Scientist: The target is an excisionase family DNA binding domain protein from Sphaerobacter.

Target sequence: MQSATLKPSKPVMAADDERASLEDIDRLLESRWTDRPALIGDDGTRIALPPSLFRVLREAVHALAEGAAVTIVPIDKELTTQQAANILNVSRPYLIRLLERGEIPYHTVGRHRRIRFGDVLAYRQKRYERRKEAIRRMIEASEESGDYT

Starting minibinder: ESFRALLAAAASGGSPREARREARRAGRRWLRREDPDDDDDDEEEELIRALLSFAYRSGLFSLRGPPSPEARAAVEALQLFLEPYRFQ

Predicted structure:
């Protein structure tokens, strides 16, 4: 059994004596790059950061430099229906309705539904885009009516 | 903060034209957000309140048939924002 996959992630916060270094690294990571940044090992081995790792590092360093606590949650982390509902800021009954309508993928472990964190985030983005489109249509309709007062 | 409080505020006055203008303004403000992770619930609540006020002042909750295009669009937007609350 892999106990590491079942343990809660512990938030990481910068110590006071790390802030200057984090601010320097934050500035470096935000600068313009001609080549990808790389890690240098003890033997001088140079390994370029894959784009995905660079993005994660940049976000984490920026948050730490601003004094925020950071935790890493894998996209494939599986959530209960209540956890997914909390992320979407909806009731659990509403979340279950979304699952039954096929709006969010899920699977079953025993009697419990499980939802991947990444699928919850994808639905949140889709909801945001639908809301944005509806607002844009309202504004466009108002401008076509010529009511600017 | 509850839906009932928002509805009471929407009923509390203002002309239909003022409510339309406020809904348009709140909509434009909400659209300037770049990130769905933005957690400013105050701007969303302001938008919902403005949409409710416009719908209420325009009499749209009791209408059947085709409303004006901007009234229809406002009701559709409101439904998307309120849908989670209607099933609690």
């Amino acid at each position: 059994m892999q106990s590491a996959t079942l343990k809660p992630s512990k938030p990481v916060m910068a110590a006071d004596d790390e802030r200057a270094s984090l601010e320097d690294i934050d500035r470096l990571l935000e600068s313009r790059w001609t080549d990808r940044p790389a890690l240098i090992g003890d033997d001088g081995t140079r390994i370029a950061l894959p784009p995905s790792l660079f993005r994660v590092l940049r976000e984490a360093v920026h948050a730490l430099a601003e004094g925020a606590a950071v935790t890493i949650v894998p996209i494939d982390k599986e959530l209960t229906t209540q956890q997914a509902a909390n992320i979407l800021n909806v009731s659990r009954p509403y979340l279950i309705r979304l699952l039954e309508r096929g709006e969010i993928p899920y699977h079953t472990v025993g009697r419990h539904r499980r939802i991947r964190f990444g699928d919850v985030l994808a639905y949140r983005q889709k909801r945001y885009e639908r809301r944005k489109e509806a607002i844009r249509r309202m504004i466009e309709a108002s401008e076509e009516s010529g009511d600017y007062t | 903060e509850s839906f009932r409080a928002l509805l009471a505020a929407a009923a509390s006055g203002g002309s239909p034209r003022e409510a339309r203008r406020e809904a348009r303004r709140a909509g434009r403000r909400w659209l300037r957000r770049e990130d769905p992770d933005d957690d400013d619930d105050d701007e969303e609540e302001e938008l919902i309140r403005a949409l409710l006020s416009f719908a209420y002042r325009s009499g749209l909750f009791s209408l059947r048939g085709p409303p004006s295009p901007e009234a229809r669009a406002a009701v559709e937007a409101l439904q998307l924002f309120l849908e989670p609350y209607r099933f609690q």

Colleague: All structures and binding effects here are computed, and would need confirming by experiment.

Scientist: The first step edits the binder with p.Asp35Gly/p.Glu45Val/p.Arg86Leu. What happens?

Colleague: It is predicted to be helpful and becomes the template. Loop position 35 only grazes target Tyr128 before and after, while 45 and 86, in helices 3 and 4, make no lasting contact. Binder Pro36 gains packing against target Arg124 and Gln125. Glycine's flexibility may let the loop settle, though no edit is isolated.

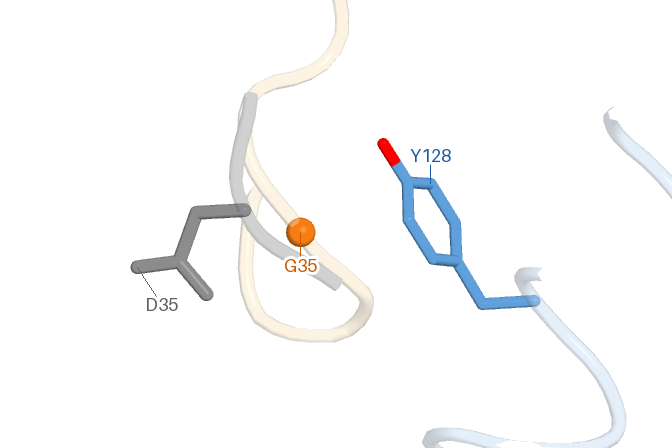
Binder p.Asp35Gly beside target Tyr128, with the old side chain gray, the new orange and target residues blue. In every panel, a dashed line is a polar contact in that particular model; some don't hold up in repeat predictions, and the text doesn't count them.

Scientist: What about p.Arg33Tyr/p.Pro36Phe/p.Phe87Ile?

Colleague: That is predicted to be very harmful, leaving no reliable binding arrangement. In the template's loops, Arg33 hydrogen-bonds through its backbone to target Tyr128, Pro36 rests against that same ring, and Phe87 lies on target Tyr94 and Arg97. Losing proline's rigidity or phenylalanine's flat face could be responsible.

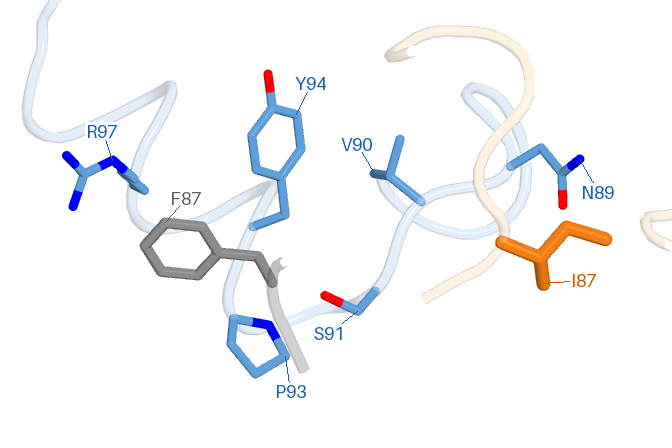
Binder p.Phe87Ile, overlaid on the template's pose, near target Tyr94 and Arg97.

Scientist: And p.Ala23Gln/p.Arg33Leu/p.Leu47Lys/p.Ala77Arg?

Colleague: Also predicted to be very harmful, with placement uncertain. Besides changing the loop, it alters Ala23, Leu47 and Ala77, which reach from helices 2, 3 and 4 to target Met138, Ile135 and Ala134, respectively. Long polar or charged side chains probably suit that greasy surface poorly.

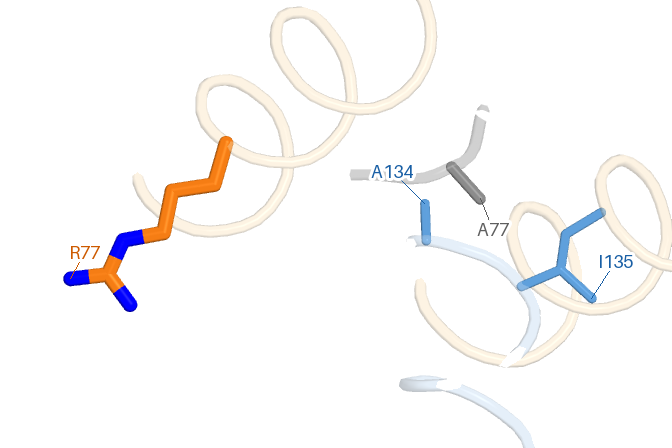
Binder p.Ala77Arg, overlaid on the template's pose, near target Ala134 and Ile135.

Scientist: How does p.Arg20Ile/p.Arg33Pro/p.Glu70Met fare?

Colleague: It is predicted to be harmless but no improvement, so the template stays. Position 20, in helix 2, loses its salt bridge to target Asp147, and the binder's loop loses contacts at 33 and 36. In helix 4, Met70 removes a negative charge near Asp147 and adds packing on target Met138. These effects may cancel.

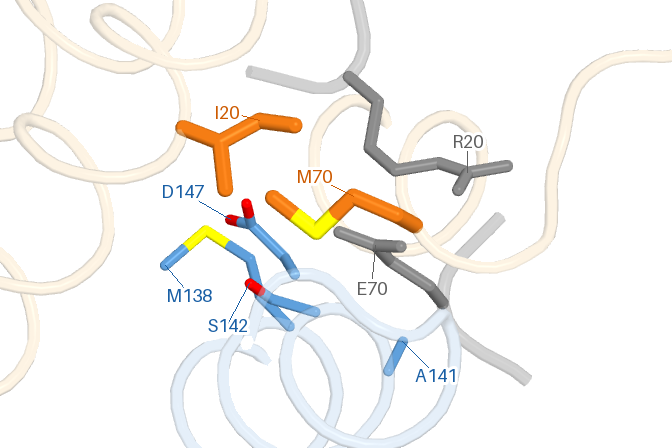
Binder p.Glu70Met and p.Arg20Ile with target Met138, Ala141, Ser142 and Asp147.

Scientist: Next is p.Glu70Asp/p.Phe81Tyr/p.Glu83Arg.

Colleague: The step is predicted to be severely harmful, and no dependable complex emerges. In helix 4, Glu83 had hydrogen-bonded to target Tyr94 and paired with target Arg101, which arginine would likely repel. Asp70 also has less reach toward target Ala141, and Tyr81 adds a hydroxyl where phenylalanine met target Arg131 and Ile135.

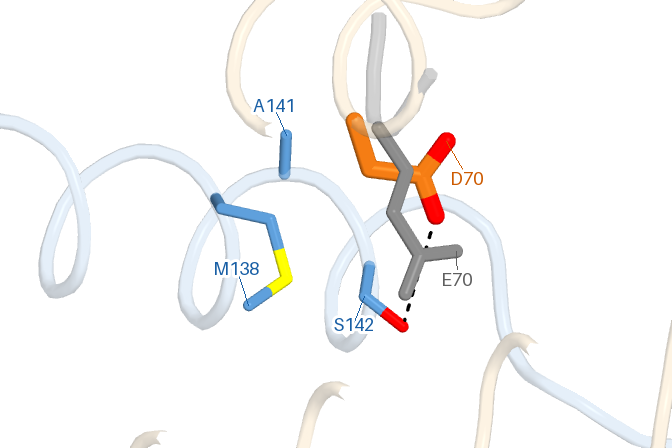
Binder p.Glu70Asp near target Met138, Ala141 and Ser142.

Scientist: What of p.Glu70Arg/p.Phe81Trp/p.Pro84Phe?

Colleague: This is predicted to be harmful. Arg70 only brushes target Ala141 and Ser142, where glutamate had packed. Trp81 keeps the old partners, while Phe84, also in helix 4, trades target Tyr94 for Asn89. Binder Ala74 loses target Met138, so despite new contacts elsewhere, the added bulk may unseat this helix.

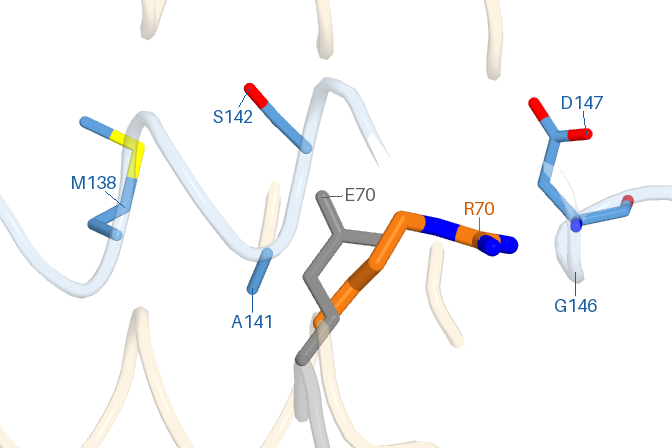
Binder p.Glu70Arg near target Ala141, Ser142 and Asp147.

Scientist: Suppose we take p.Arg20Asn/p.Ala77Trp/p.Phe87Val.

Colleague: That is predicted to be very harmful, with no trustworthy fit. Asn20 lacks the charge to pair with target Asp147, tryptophan probably crowds target Ala134, and valine offers target Tyr94 and Arg97 much less surface.

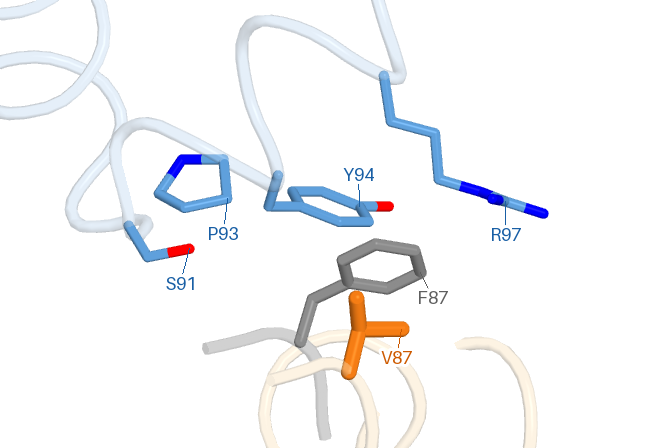
Binder p.Phe87Val, overlaid on the template's pose, near target Tyr94 and Arg97.

Scientist: And p.Arg20Ala/p.Pro36Asp/p.Ala77Phe/p.Glu83Asp?

Colleague: Again it is predicted to be very harmful, and placement is unresolved. Ala20 cannot form the salt bridge, Asp36 replaces the ring against target Tyr128, and Asp83 may fall short of target Arg101. Every step enlarging Ala77 has fared badly, suggesting little room there, though other edits always came along.

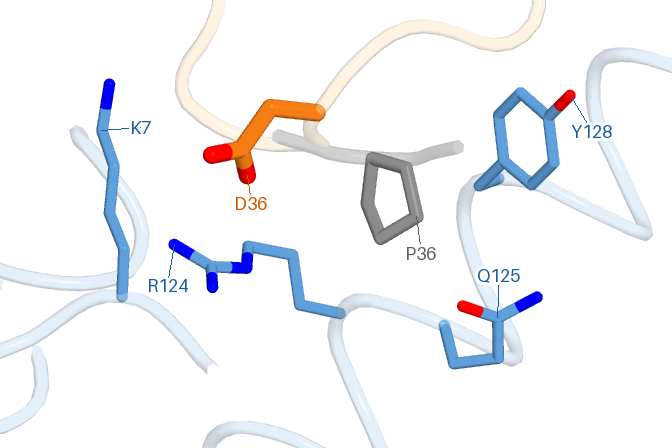
Binder p.Pro36Asp, overlaid on the template's pose, near target Arg124, Gln125 and Tyr128.

Scientist: What does p.Ala23Ile/p.Ala74Trp/p.Phe81Trp do?

Colleague: It is predicted to be harmful, and the binder's position becomes uncertain. Both alanines had touched target Met138, so larger side chains may take the space that methionine needs. Trp81 kept its contacts in an earlier step, but cannot be cleared of blame.

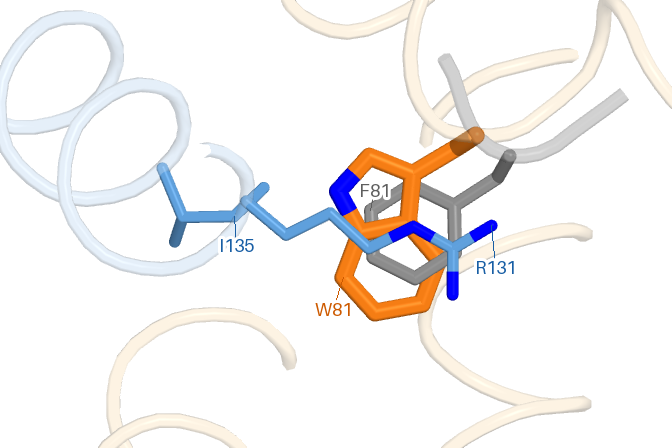
Binder p.Phe81Trp near target Arg131 and Ile135.

Scientist: How about p.Val75Phe alone?

Colleague: It is predicted to be harmless, with no real gain, and is not kept. Neither residue at this helix 4 position engages the target. Neighboring Glu76 loses its salt bridge to target Arg137 at no apparent cost.

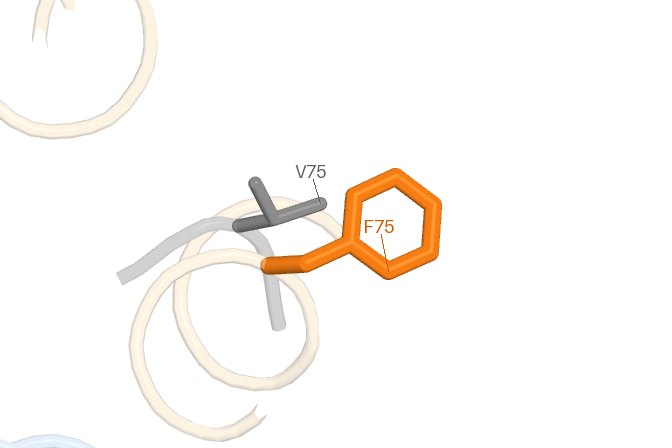
Binder p.Val75Phe, with no target residue close enough to draw.

Scientist: Then p.Leu31Glu/p.Glu44Arg/p.Phe81Trp?

Colleague: That combination is predicted to be strongly harmful and yields no convincing complex. Leu31, in helix 2, had lain against target Lys132 and Ile135, and glutamate brings charge to that nonpolar contact. In helix 3, Arg44 could repel nearby target Arg131, which position 81 also touches.

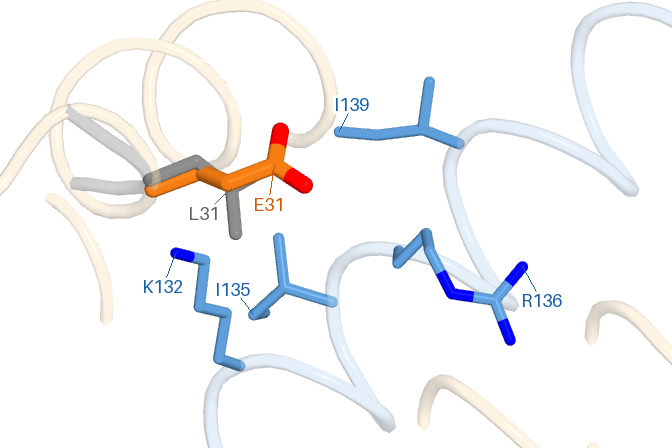
Binder p.Leu31Glu near target Lys132, Ile135, Arg136 and Ile139.

Scientist: And p.Leu31Glu/p.Pro36Ser/p.Phe81Ala/p.Glu83Trp?

Colleague: It too is predicted to be very harmful, without a credible arrangement. Replacing Leu31 and Phe81 probably uncovers target Ile135, serine offers target Tyr128 less than proline does, and tryptophan cannot form a salt bridge with target Arg101.

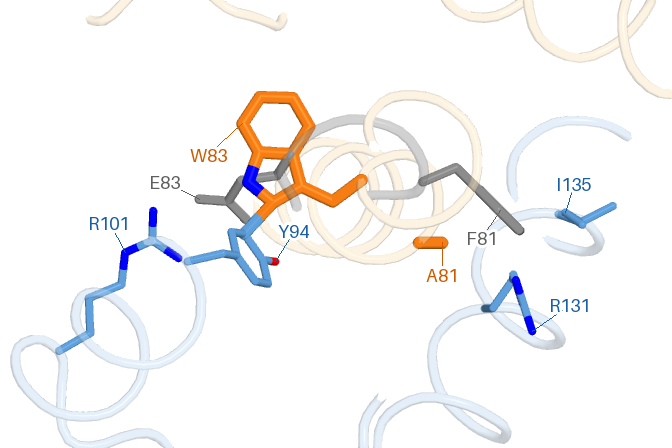
Binder p.Glu83Trp and p.Phe81Ala with target Tyr94, Arg101, Arg131 and Ile135.

Scientist: What about p.Asp41Glu?

Colleague: It is predicted to be harmless, essentially neutral, so the template stands. This helix 3 position keeps its charge and stays clear of the target. Binder Arg20 and Arg21 lose packing on target Asp147 and Thr149, apparently without consequence.

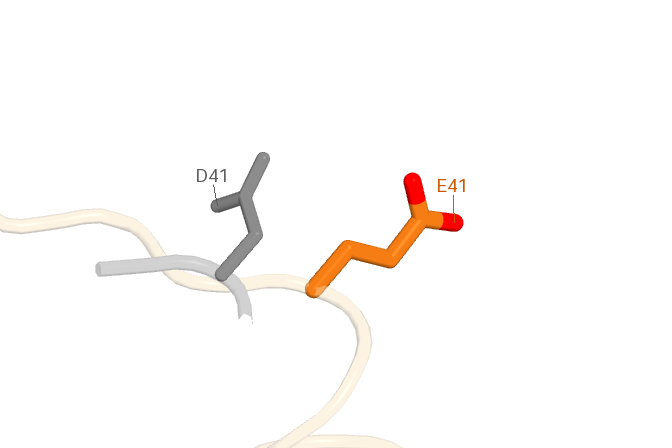
Binder p.Asp41Glu, with no target residue close enough to draw.

Scientist: And p.Glu1Met?

Colleague: This edit is predicted to be helpful and joins the template. The contacts do not explain why: neither residue at the binder's tip engages the target, and binder Arg24 even loses packing on target Ser142.

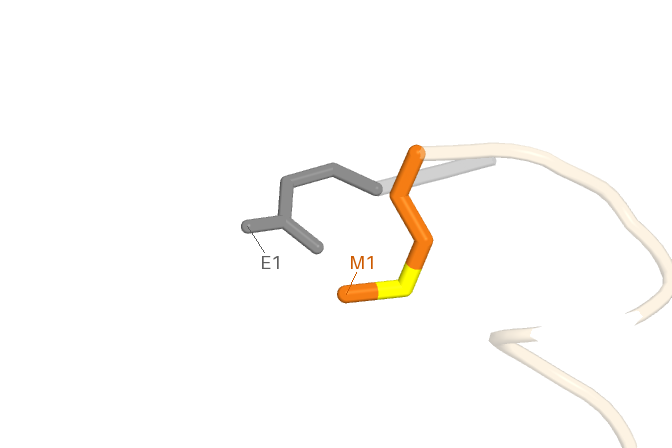
Binder p.Glu1Met, with no target residue close enough to draw.

Scientist: What comes of p.Arg20Val/p.Glu76His/p.Phe81Gln?

Colleague: It is predicted to be harmful. The salt bridges to target Asp147 and Arg137 vanish, with Val20 leaning on target Tyr148 instead. Gln81 leaves target Ile135 for Arg130, and the binder shifts. Those bridges were each lost earlier without net harm, so the missing aromatic ring is a reasonable suspect.

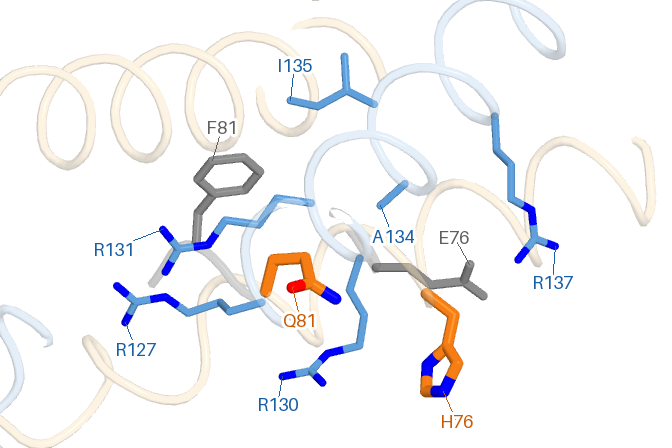
Binder p.Phe81Gln and p.Glu76His near target Arg130, Arg131, Ile135 and Arg137.

Scientist: Next, p.Arg24Leu/p.Arg28His/p.Gln88Glu?

Colleague: The step is predicted to be harmless, leaving things level, and is not adopted. In helix 2, Leu24 trades hydrogen bonds to target Ser142, Asp147 and Tyr148 for packing on Met138, Ile139 and Ser142. His28 keeps target Ile139 but loses the salt bridge to Glu143. Terminal Glu88 only skims the target. Nonpolar packing may offset the lost polar bonds.

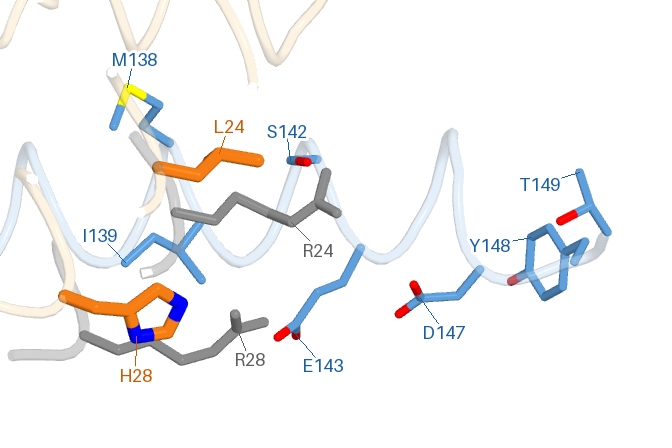
Binder p.Arg24Leu and p.Arg28His near target Met138, Ile139, Ser142 and Glu143.

Scientist: What about p.Leu31Gly/p.Tyr56Met/p.Leu63Gly?

Colleague: It is predicted to be helpful and becomes the template. Gly31 gives up packing on target Lys132, Ile135 and Arg136, but binder Trp30 now reaches Ile135, and the backbone of binder Arg33 bonds to Lys132. Positions 56, in helix 3, and 63, in a loop, make no lasting contact. The gain could come from either rather than from Gly31.

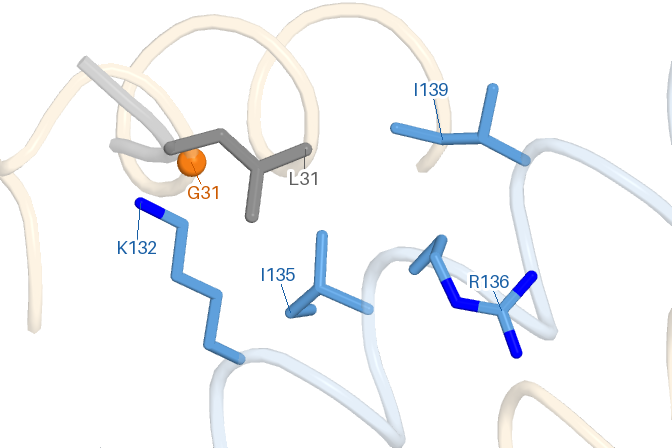
Binder p.Leu31Gly near target Lys132, Ile135, Arg136 and Ile139.

Scientist: And p.Gly27Ala/p.Gly31Leu/p.Arg49Val/p.Val75Phe?

Colleague: That is predicted to be helpful and is carried forward. In helix 2, Ala27 sits against target Ile135 and Ile139, which glycine only grazed. The restored Leu31 covers both, along with target Lys132 and Arg136, although binder Arg33 loses its bond to Lys132. Val49, in helix 3, and Phe75 stay off the interface. Better nonpolar packing and a steadier helix are plausible causes, but neither is isolated.

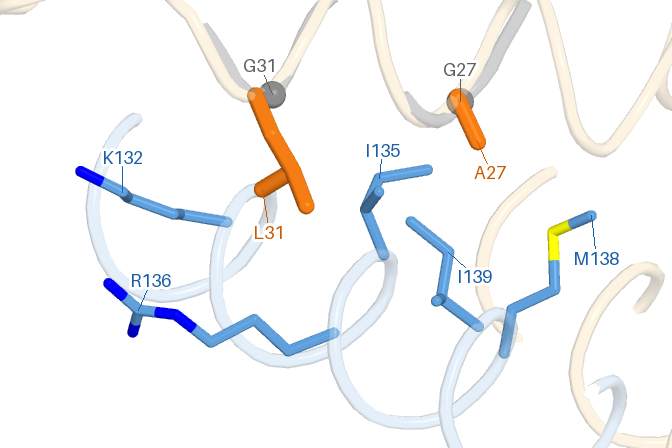
Binder p.Gly31Leu and p.Gly27Ala with target Lys132, Ile135, Arg136, Met138 and Ile139.

Scientist: Which design comes out best overall?

Colleague: That one, predicted to be far better than the start, with a confidently modelled interface. It carries p.Glu1Met/p.Gly27Ala/p.Asp35Gly/p.Glu45Val/p.Arg49Val/p.Tyr56Met/p.Leu63Gly/p.Val75Phe/p.Arg86Leu.

Final sequence: MSFRALLAAAASGGSPREARREARRAARRWLRREGPDDDDDDEEVELIVALLSFAMRSGLFSGRGPPSPEARAAFEALQLFLEPYLFQ

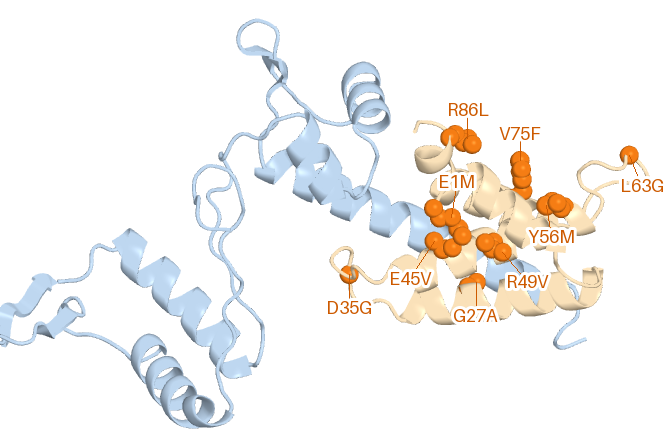
The final complex, with the target pale blue, the binder pale orange and side chains differing from the start as orange spheres.

Scientist: So what does this target want from a binder?

Colleague: The predictions favor close nonpolar packing along the target helix bearing Ala134, Ile135, Met138 and Ile139. On the binder, that means small residues at 23, 27, 74 and 77, with larger hydrophobic ones at Trp30, Leu31, Leu47, Leu51 and Phe81. They also favor Pro36 against target Tyr128, Pro84 and Phe87 against target Tyr94, and acids at 37, 44 and 83 facing target Arg124, Arg131 and Arg101.

The binder's arginines at 20, 24 and 28 appear more replaceable, and some gains arise away from the interface. Since most edits came in groups, these preferences remain inferences. The predictions argue against enlarging the interface alanines, putting charge into the nonpolar patch, removing the rings at 81 and 87, or turning positive side chains toward the target's arginines.